The binder covers a largely helical surface of a four helix bundle protein from Candidatus Magasanikbacteria, where nonpolar side chains lie among lysines and arginines. It is a minibinder of 70 residues.

Target sequence: MEFGYEKLDIAKLSRKLIKEIYKITEEFPKTELYGLTNQIRKASVSVFLNIAEGSSRETKKDFNKFVRISVGSLVEVDCALKIAIDLNFVRNNLYENLEPTIKELYFKLIGLSKYLKNS

Starting binder: SDEEVLEDMKAVRLIKKIIKKYGKDITEETAKEALKEIEEILNEHMEPELTKAFYDAYENKLRVMVAANQ

In silico complex, binder last:
């Protein structure tokens, strides 16, 4: 499979994730605007930015470093969403709607990392 | 779409050049100038629904850069 298609799919999923995160966090308490809301929004944008940054690097080793950072940011998004559910900031059904996107993005990022290490 | 993703990535690349232009000597005043340039690029290249998200991310990045200059 061509490397470029996987990168574009990851970018599309991360853009979708950002939109959904900004939408779901509108339901968070205003007191969280500079707390959990800010933290999760920053993490979601970081997923995309690190892929965009890494894709411009000259070596696969450098690109993979940014891919690993994107994985970490995605895990942060997922963990922060679970905290939000525990605190009753978001209804569980809204998270369930987003979970497939998070899961698909995670597996694609891991696959890209594996490809970059083995090529 | 593929075209929309490519435009977003182009915006990120252009913004990287702006941030590099101001460099590690960035001040609170020049960070405001950089952010105006960044906003123009986001408005031109990035889909409107994502513009706020990226603006917030770059504003925070510039703020961190200014603080690191202390």
């Amino acid at each position: 499979m061509e490397f470029g298609y996987e990168k574009l799919d990851i970018a599309k999923l991360s853009r979708k994730l950002i939109k959904e995160i900004y939408k779901i966090t509108e339901e968070f308490p205003k007191t969280e605007l500079y707390g959990l809301t800010n933290q999760i929004r920053k993490a979601s944008v970081s997923v995309f930015l690190n892929i965009a940054e890494g894709s411009s690097r000259e070596t696969k080793k450098d690109f993979n470093k940014f891919v690993r950072i994107s994985v970490g940011s995605l895990v942060e998004v997922d963990c922060a969403l679970k905290i939000a559910i525990d605190l009753n900031f978001v209804r569980n059904n809204l998270y369930e709607n987003l979970e497939p996107t998070i899961k698909e993005l995670y597996f694609k990022l891991i696959g890209l990392s594996k490809y970059l290490k083995n090529s | 779409s593929d075209e929309e993703v490519l435009e977003d990535m182009k915006a990120v690349r252009l913004i990287k050049k702006i941030i590099k232009k101001y460099g590690k000597d960035i001040t609170e005043e020049t960070a405001k100038e950089a952010l105006k340039e960044i906003e123009e690029i986001l408005n031109e290249h990035m889909e409107p629904e994502l513009t706020k998200a990226f603006y917030d991310a770059y504003e925070n990045k510039l703020r961190v850069m200014v603080a690191a200059n202390q």

At the start, the binder's first helix runs across target L8, K12, R15, F48 and A52, while its third helix covers target I18, K19, Y22 and V45. All structures and binding outcomes here come from computation, and none has been measured. Each candidate makes replacements in the incumbent, the best binder so far, and "position" always refers to the binder.

## Positions 8 and 57

Binder D8, in the first helix, forms a salt bridge with target R15 and lies against F48, while binder A57, in the third, touches target V45. What follows from D to V at position 8 together with A to G at position 57?

The candidate underperforms in silico. Valine keeps the contact with target F48 but cannot pair with R15, and glycine hardly reaches V45. Lost charge pairing, thinner packing or glycine's tendency to loosen a helix could each be responsible.

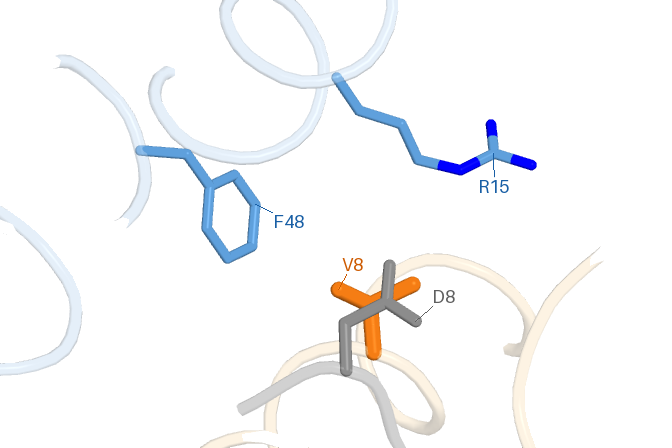
D to V at position 8 beside target R15 and F48, with the old side chain gray, the new one orange and target residues blue. Throughout, dashed lines are the polar contacts of just the one model drawn; a bond that most other predictions lack is treated as absent in the text.

## Positions 2 and 5

In the first helix, binder D2 pairs with target K12, and binder V5 nestles among target L8, K12 and R15. How does the design respond to D to Y at position 2 and V to T at position 5?

The pair is predicted to be harmless, but brings no gain and is not kept. Tyrosine rests on target L8 and K12 and hydrogen bonds to D9. Threonine meets target L8, A11 and R15, hydrogen bonding to the arginine. These contacts may offset the missing salt bridge.

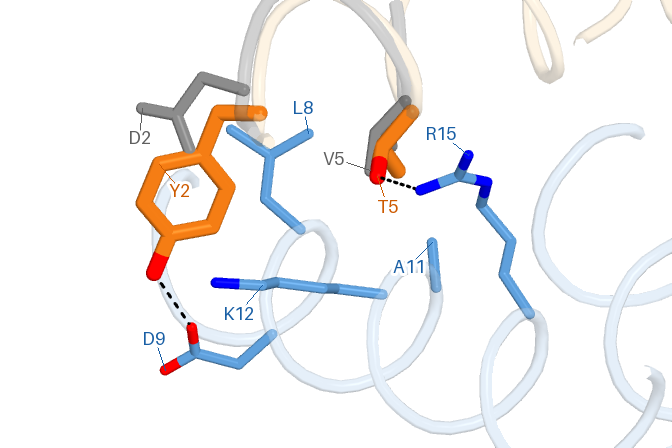
V to T at position 5 and D to Y at position 2, with target L8, D9, A11, K12 and R15.

## Positions 4 and 52

Binder E4 makes a salt bridge from the first helix to target R15, whereas binder K52, in the third, has no lasting partner. What do E to W at position 4 and K to I at position 52 do?

The modelled interface deteriorates. Isoleucine finds target Y22, but tryptophan only grazes R15. Losing an acid beside that arginine is a plausible cause, although neither replacement is tested alone.

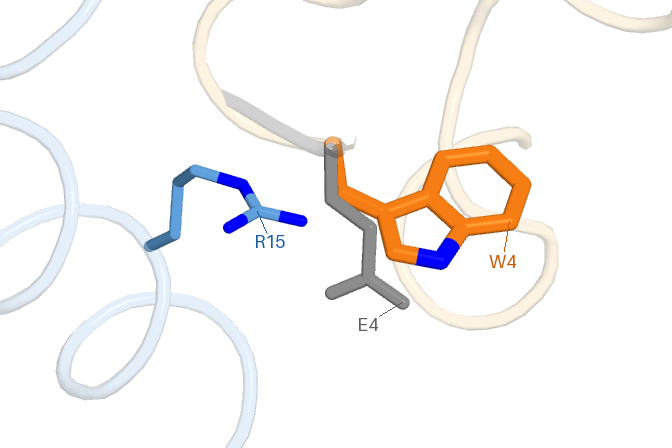
E to W at position 4, with target R15.

## Positions 49 and 53

On the third helix, binder E49 pairs with target K19, and binder A53 sits against target Y22. How do two aromatic replacements fare, E to W at position 49 and A to F at position 53?

They are inferior by the score. Tryptophan lies along target K19 without a salt bridge, and phenylalanine reaches I18 as well as Y22. Meanwhile binder E47 and L50 lose target K19, and binder A57 loses target V45, suggesting that the added bulk shifts the helix.

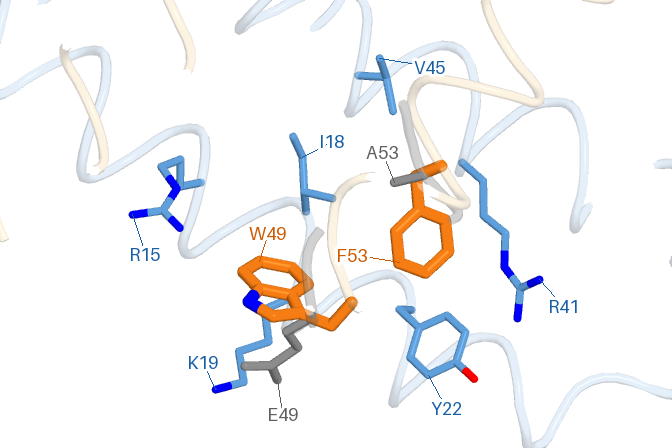
A to F at position 53 and E to W at position 49, with target residues including I18, K19 and Y22.

## Positions 5 and 47

Binder V5 touches target L8, K12 and R15, and binder E47 reaches from a loop to pair with both R15 and K19 of the target. What comes of V to H at position 5 with E to Y at position 47?

The candidate underperforms severely in silico. It cannot be placed reliably on the target, so no new contacts can be read. Crowding at position 5 and the removal of the loop's charge are both possible causes.

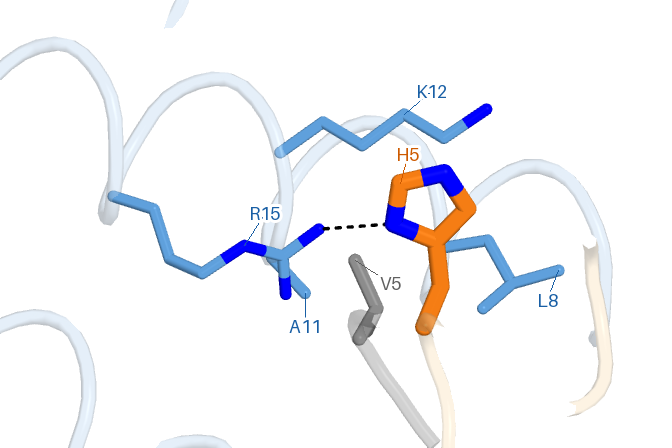
V to H at position 5, with target L8, A11, K12 and R15.

## Positions 8 and 52

The starting design is still the incumbent, with its D8 against target R15 and F48 and its K52 making no stable contact. Do D to E at position 8 and K to R at position 52, both preserving charge, make a difference?

Together they are predicted to be helpful, and both enter the new incumbent. Glutamate keeps the salt bridge to target R15, while arginine lies near the similarly charged target R41. Elsewhere, binder D2, V12 and R13 gain contacts with target L8, F48 and S56, respectively. The longer acid may let the first helix settle more favorably, but the credit cannot be divided.

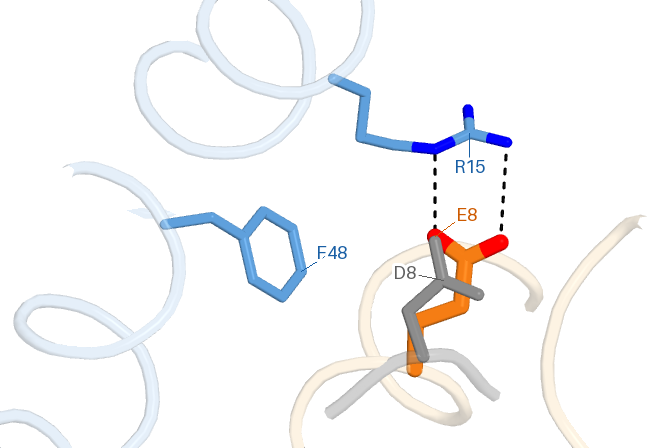
D to E at position 8, with target R15 and F48.

## Position 5

Binder V5 now sits among target L8, A11, K12 and R15. What is the effect of V to L at position 5, which adds one carbon?

This replacement is predicted to be harmful. Leucine keeps those neighbors and adds target F48, so the contacts alone do not explain the decline. Perhaps the site suits a compact side chain shaped like valine or threonine.

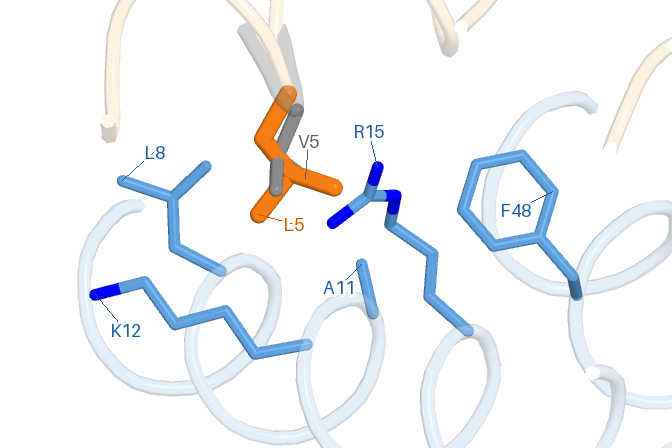
V to L at position 5, with target L8, A11, K12, R15 and F48.

## Position 12

Farther along the first helix, binder V12 faces the nonpolar patch of target F48, L49 and A52. How does this patch receive V to F at position 12?

The modelled interface deteriorates sharply. The ring touches the same target residues, and binder K16 gains a hydrogen bond to target S56, but binder D2, V5 and R13 lose their packing with target L8, R15 and S56. A large side chain here probably props the helix away from the surface.

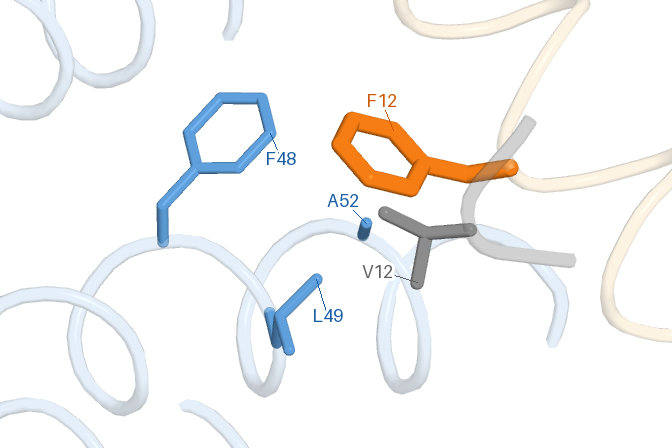
V to F at position 12, with target F48, L49 and A52.

## Position 50

Binder L50, in the third helix, rests on target R15, I18 and K19. Where does L to M at position 50 leave the design?

It is about level by the score, and leucine stays. Methionine meets the same target residues, so a flexible nonpolar side chain of similar size seems able to do the same job.

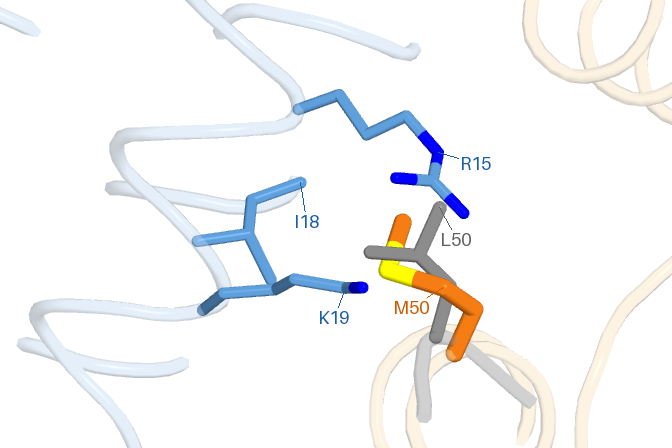
L to M at position 50, with target R15, I18 and K19.

## Position 13

Binder R13 extends from the first helix to target S56. What happens when R to S at position 13 shortens it?

Little changes in silico, and the incumbent stands. Serine has no persistent target contact, and binder V5 loses touch with target L8 and R15. The arginine's contact appears dispensable.

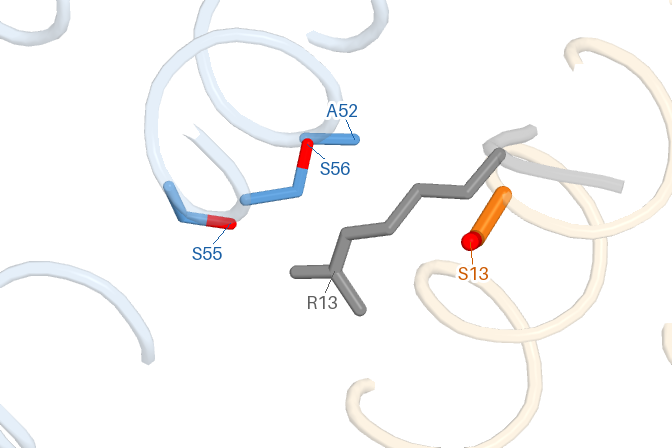
R to S at position 13, with target A52, S55 and S56.

## Position 1

At the tip of the chain, binder S1 just brushes target K12. Does the negative charge from S to D at position 1 matter?

The replacement is predicted to be harmless but offers no advantage, so it is left behind. Aspartate finds no regular partner, possibly because the chain end is too mobile to hold a salt bridge.

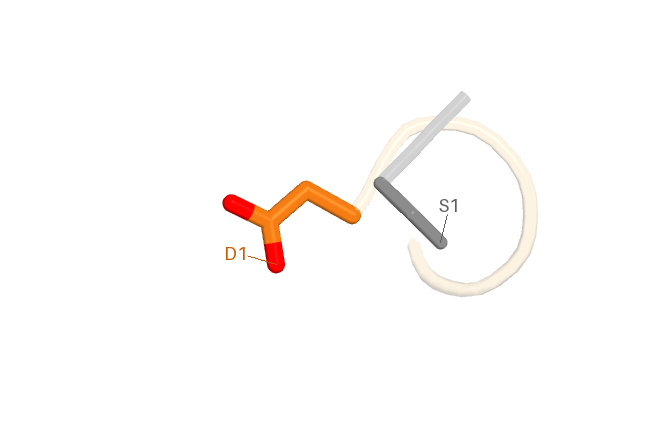
S to D at position 1, with no target residue near enough to be drawn.

## Position 49

Binder E49 both lies against target K19 and pairs with its charge. What results from a shorter acid, through E to D at position 49?

The modelled interface holds steady, and the incumbent is retained. Aspartate scarcely reaches target K19 and the salt bridge disappears, which suggests that this pairing contributes little.

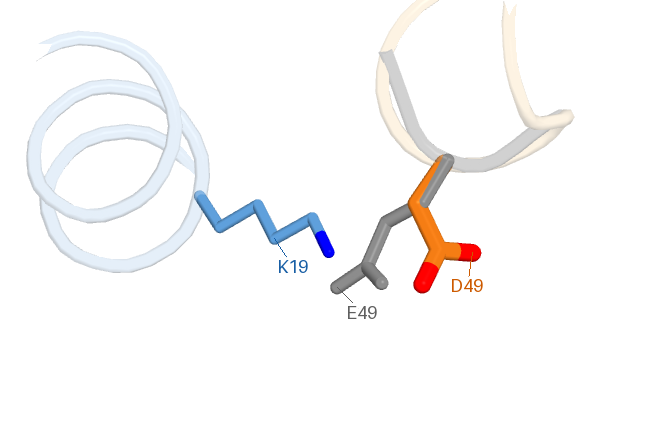
E to D at position 49, with target K19.

## Position 9

In the incumbent's first helix, M9 contacts target F48, I51 and A52. How does a candidate with M to F at position 9 compare?

It outperforms the incumbent in silico and takes its place. Phenylalanine keeps target F48 and A52 and exchanges I51 for K7 and A11, although binder V12 loses target F48 and L49. The rigid ring likely fills the space between two target helices better than methionine does.

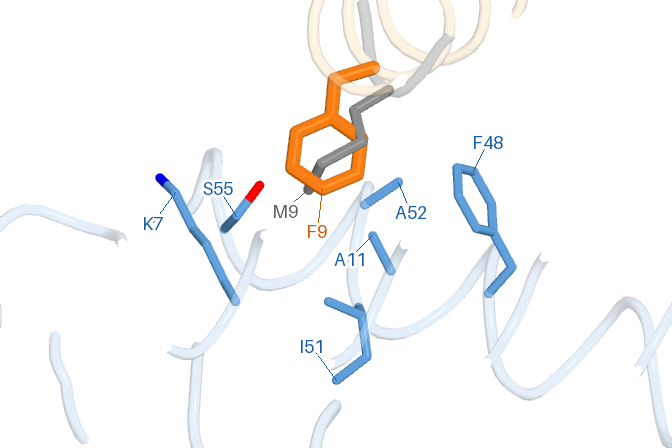
M to F at position 9, with target K7, A11, F48, I51, A52 and S55.

## Positions 47 and 49

Binder E47 pairs with target R15 and K19, and binder E49 shares that lysine. What is the outcome of E to D at position 47 plus E to V at position 49?

The candidate is roughly equal by the score and is not adopted. Aspartate preserves both of the loop's salt bridges, while valine simply leans on target K19. Charge at position 49 again looks optional, at least while position 47 is acidic.

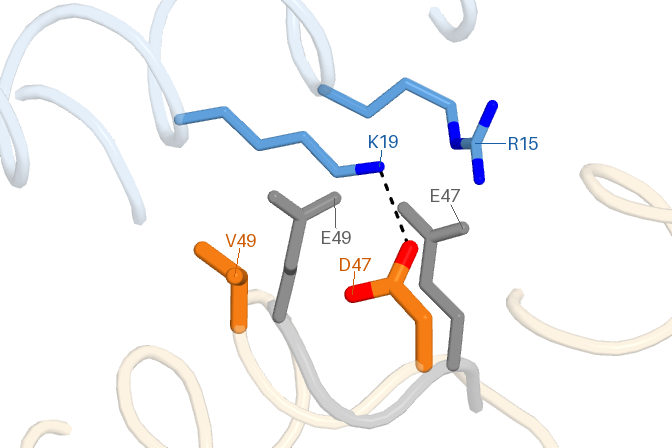
E to D at position 47 and E to V at position 49, with target R15 and K19.

## Position 47

The incumbent still has E47 bridging target R15 and K19. What does E to Y at position 47 do on its own?

The design is inferior by the score. Tyrosine makes only glancing contact with either target residue, so the lost salt bridges are the likely cost. The steeper fall when histidine at position 5 accompanied it hints that histidine added harm, though the incumbent was different then.

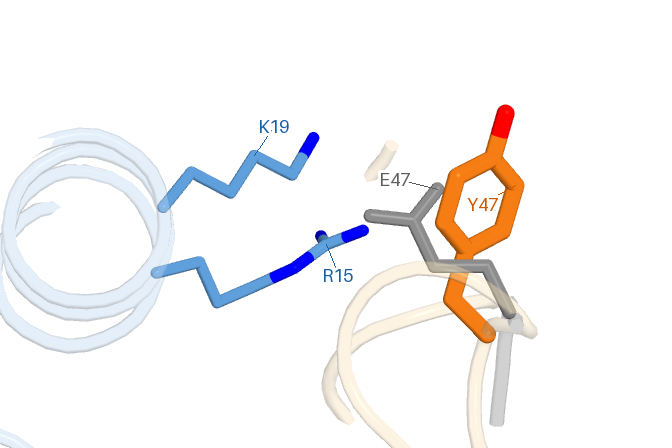
E to Y at position 47, with target R15 and K19.

## Position 8

Binder E8 now touches target F48 as well as pairing with R15. How does the design take E to P at position 8?

This replacement is predicted to be very harmful. Proline retains only target F48, and the salt bridges from binder D2, E4 and E49 also vanish, while binder R13 comes near the positive target K7. Proline removes the acid and lacks a backbone amide hydrogen, so it may distort the helix and shift the whole binder.

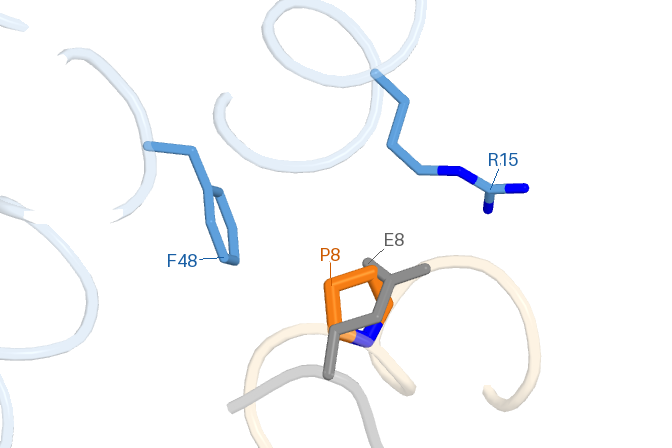
E to P at position 8, with target R15 and F48.

## Positions 47 and 49 revisited

Binder E47 and E49 both pair with target K19, and the former also with R15. What follows when E to K at position 47 and E to R at position 49 reverse their charges?

The candidate underperforms in silico. Lysine makes no sustained target contact, and arginine lies against target K19 with no salt bridge. Given the other candidates, losing the acid at position 47 is the likelier cause, though repulsion at either position may contribute.

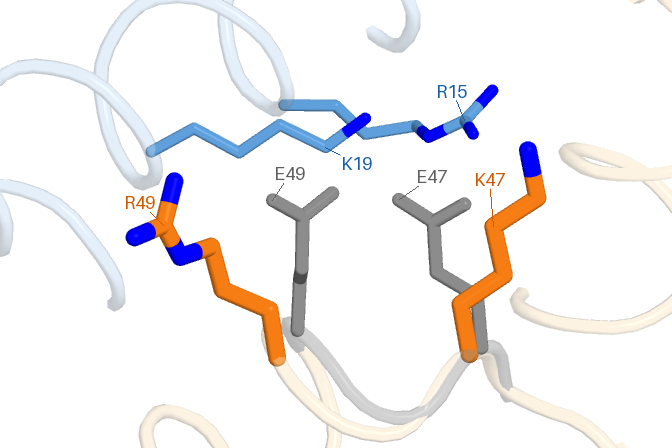
E to R at position 49 and E to K at position 47, with target R15 and K19.

## What the target wants

The best design carries D to E at position 8, M to F at position 9 and K to R at position 52. It is far superior to the start by the score, and its interface is predicted with confidence.

Final binder: SDEEVLEEFKAVRLIKKIIKKYGKDITEETAKEALKEIEEILNEHMEPELTRAFYDAYENKLRVMVAANQ

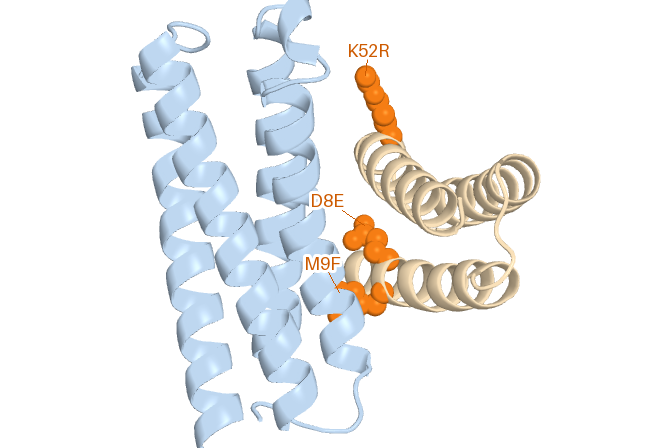
The final complex, with the target pale blue, the binder pale orange and side chains that differ from the start as orange spheres.

The predictions favor acids facing target R15 and K19. The evidence is clearest at position 47, where glutamate or aspartate serves. Glutamates at positions 4 and 8 also look worth keeping, though their removal always comes with a second replacement or a proline. Positions 1, 2, 13 and 49 are more tolerant, and arginine at position 52 has no separately shown benefit.

For the nonpolar surface around target F48 and A52, the predictions favor phenylalanine at position 9, flanked by compact side chains such as valine at positions 5 and 12. Leucine or methionine suits position 50. Binder F54 spans target I18, V45, F48 and L49, but is never varied.

The modelled results argue against extra bulk at positions 5 and 12, proline at position 8, paired aromatics at positions 49 and 53, and giving up the acid at position 47.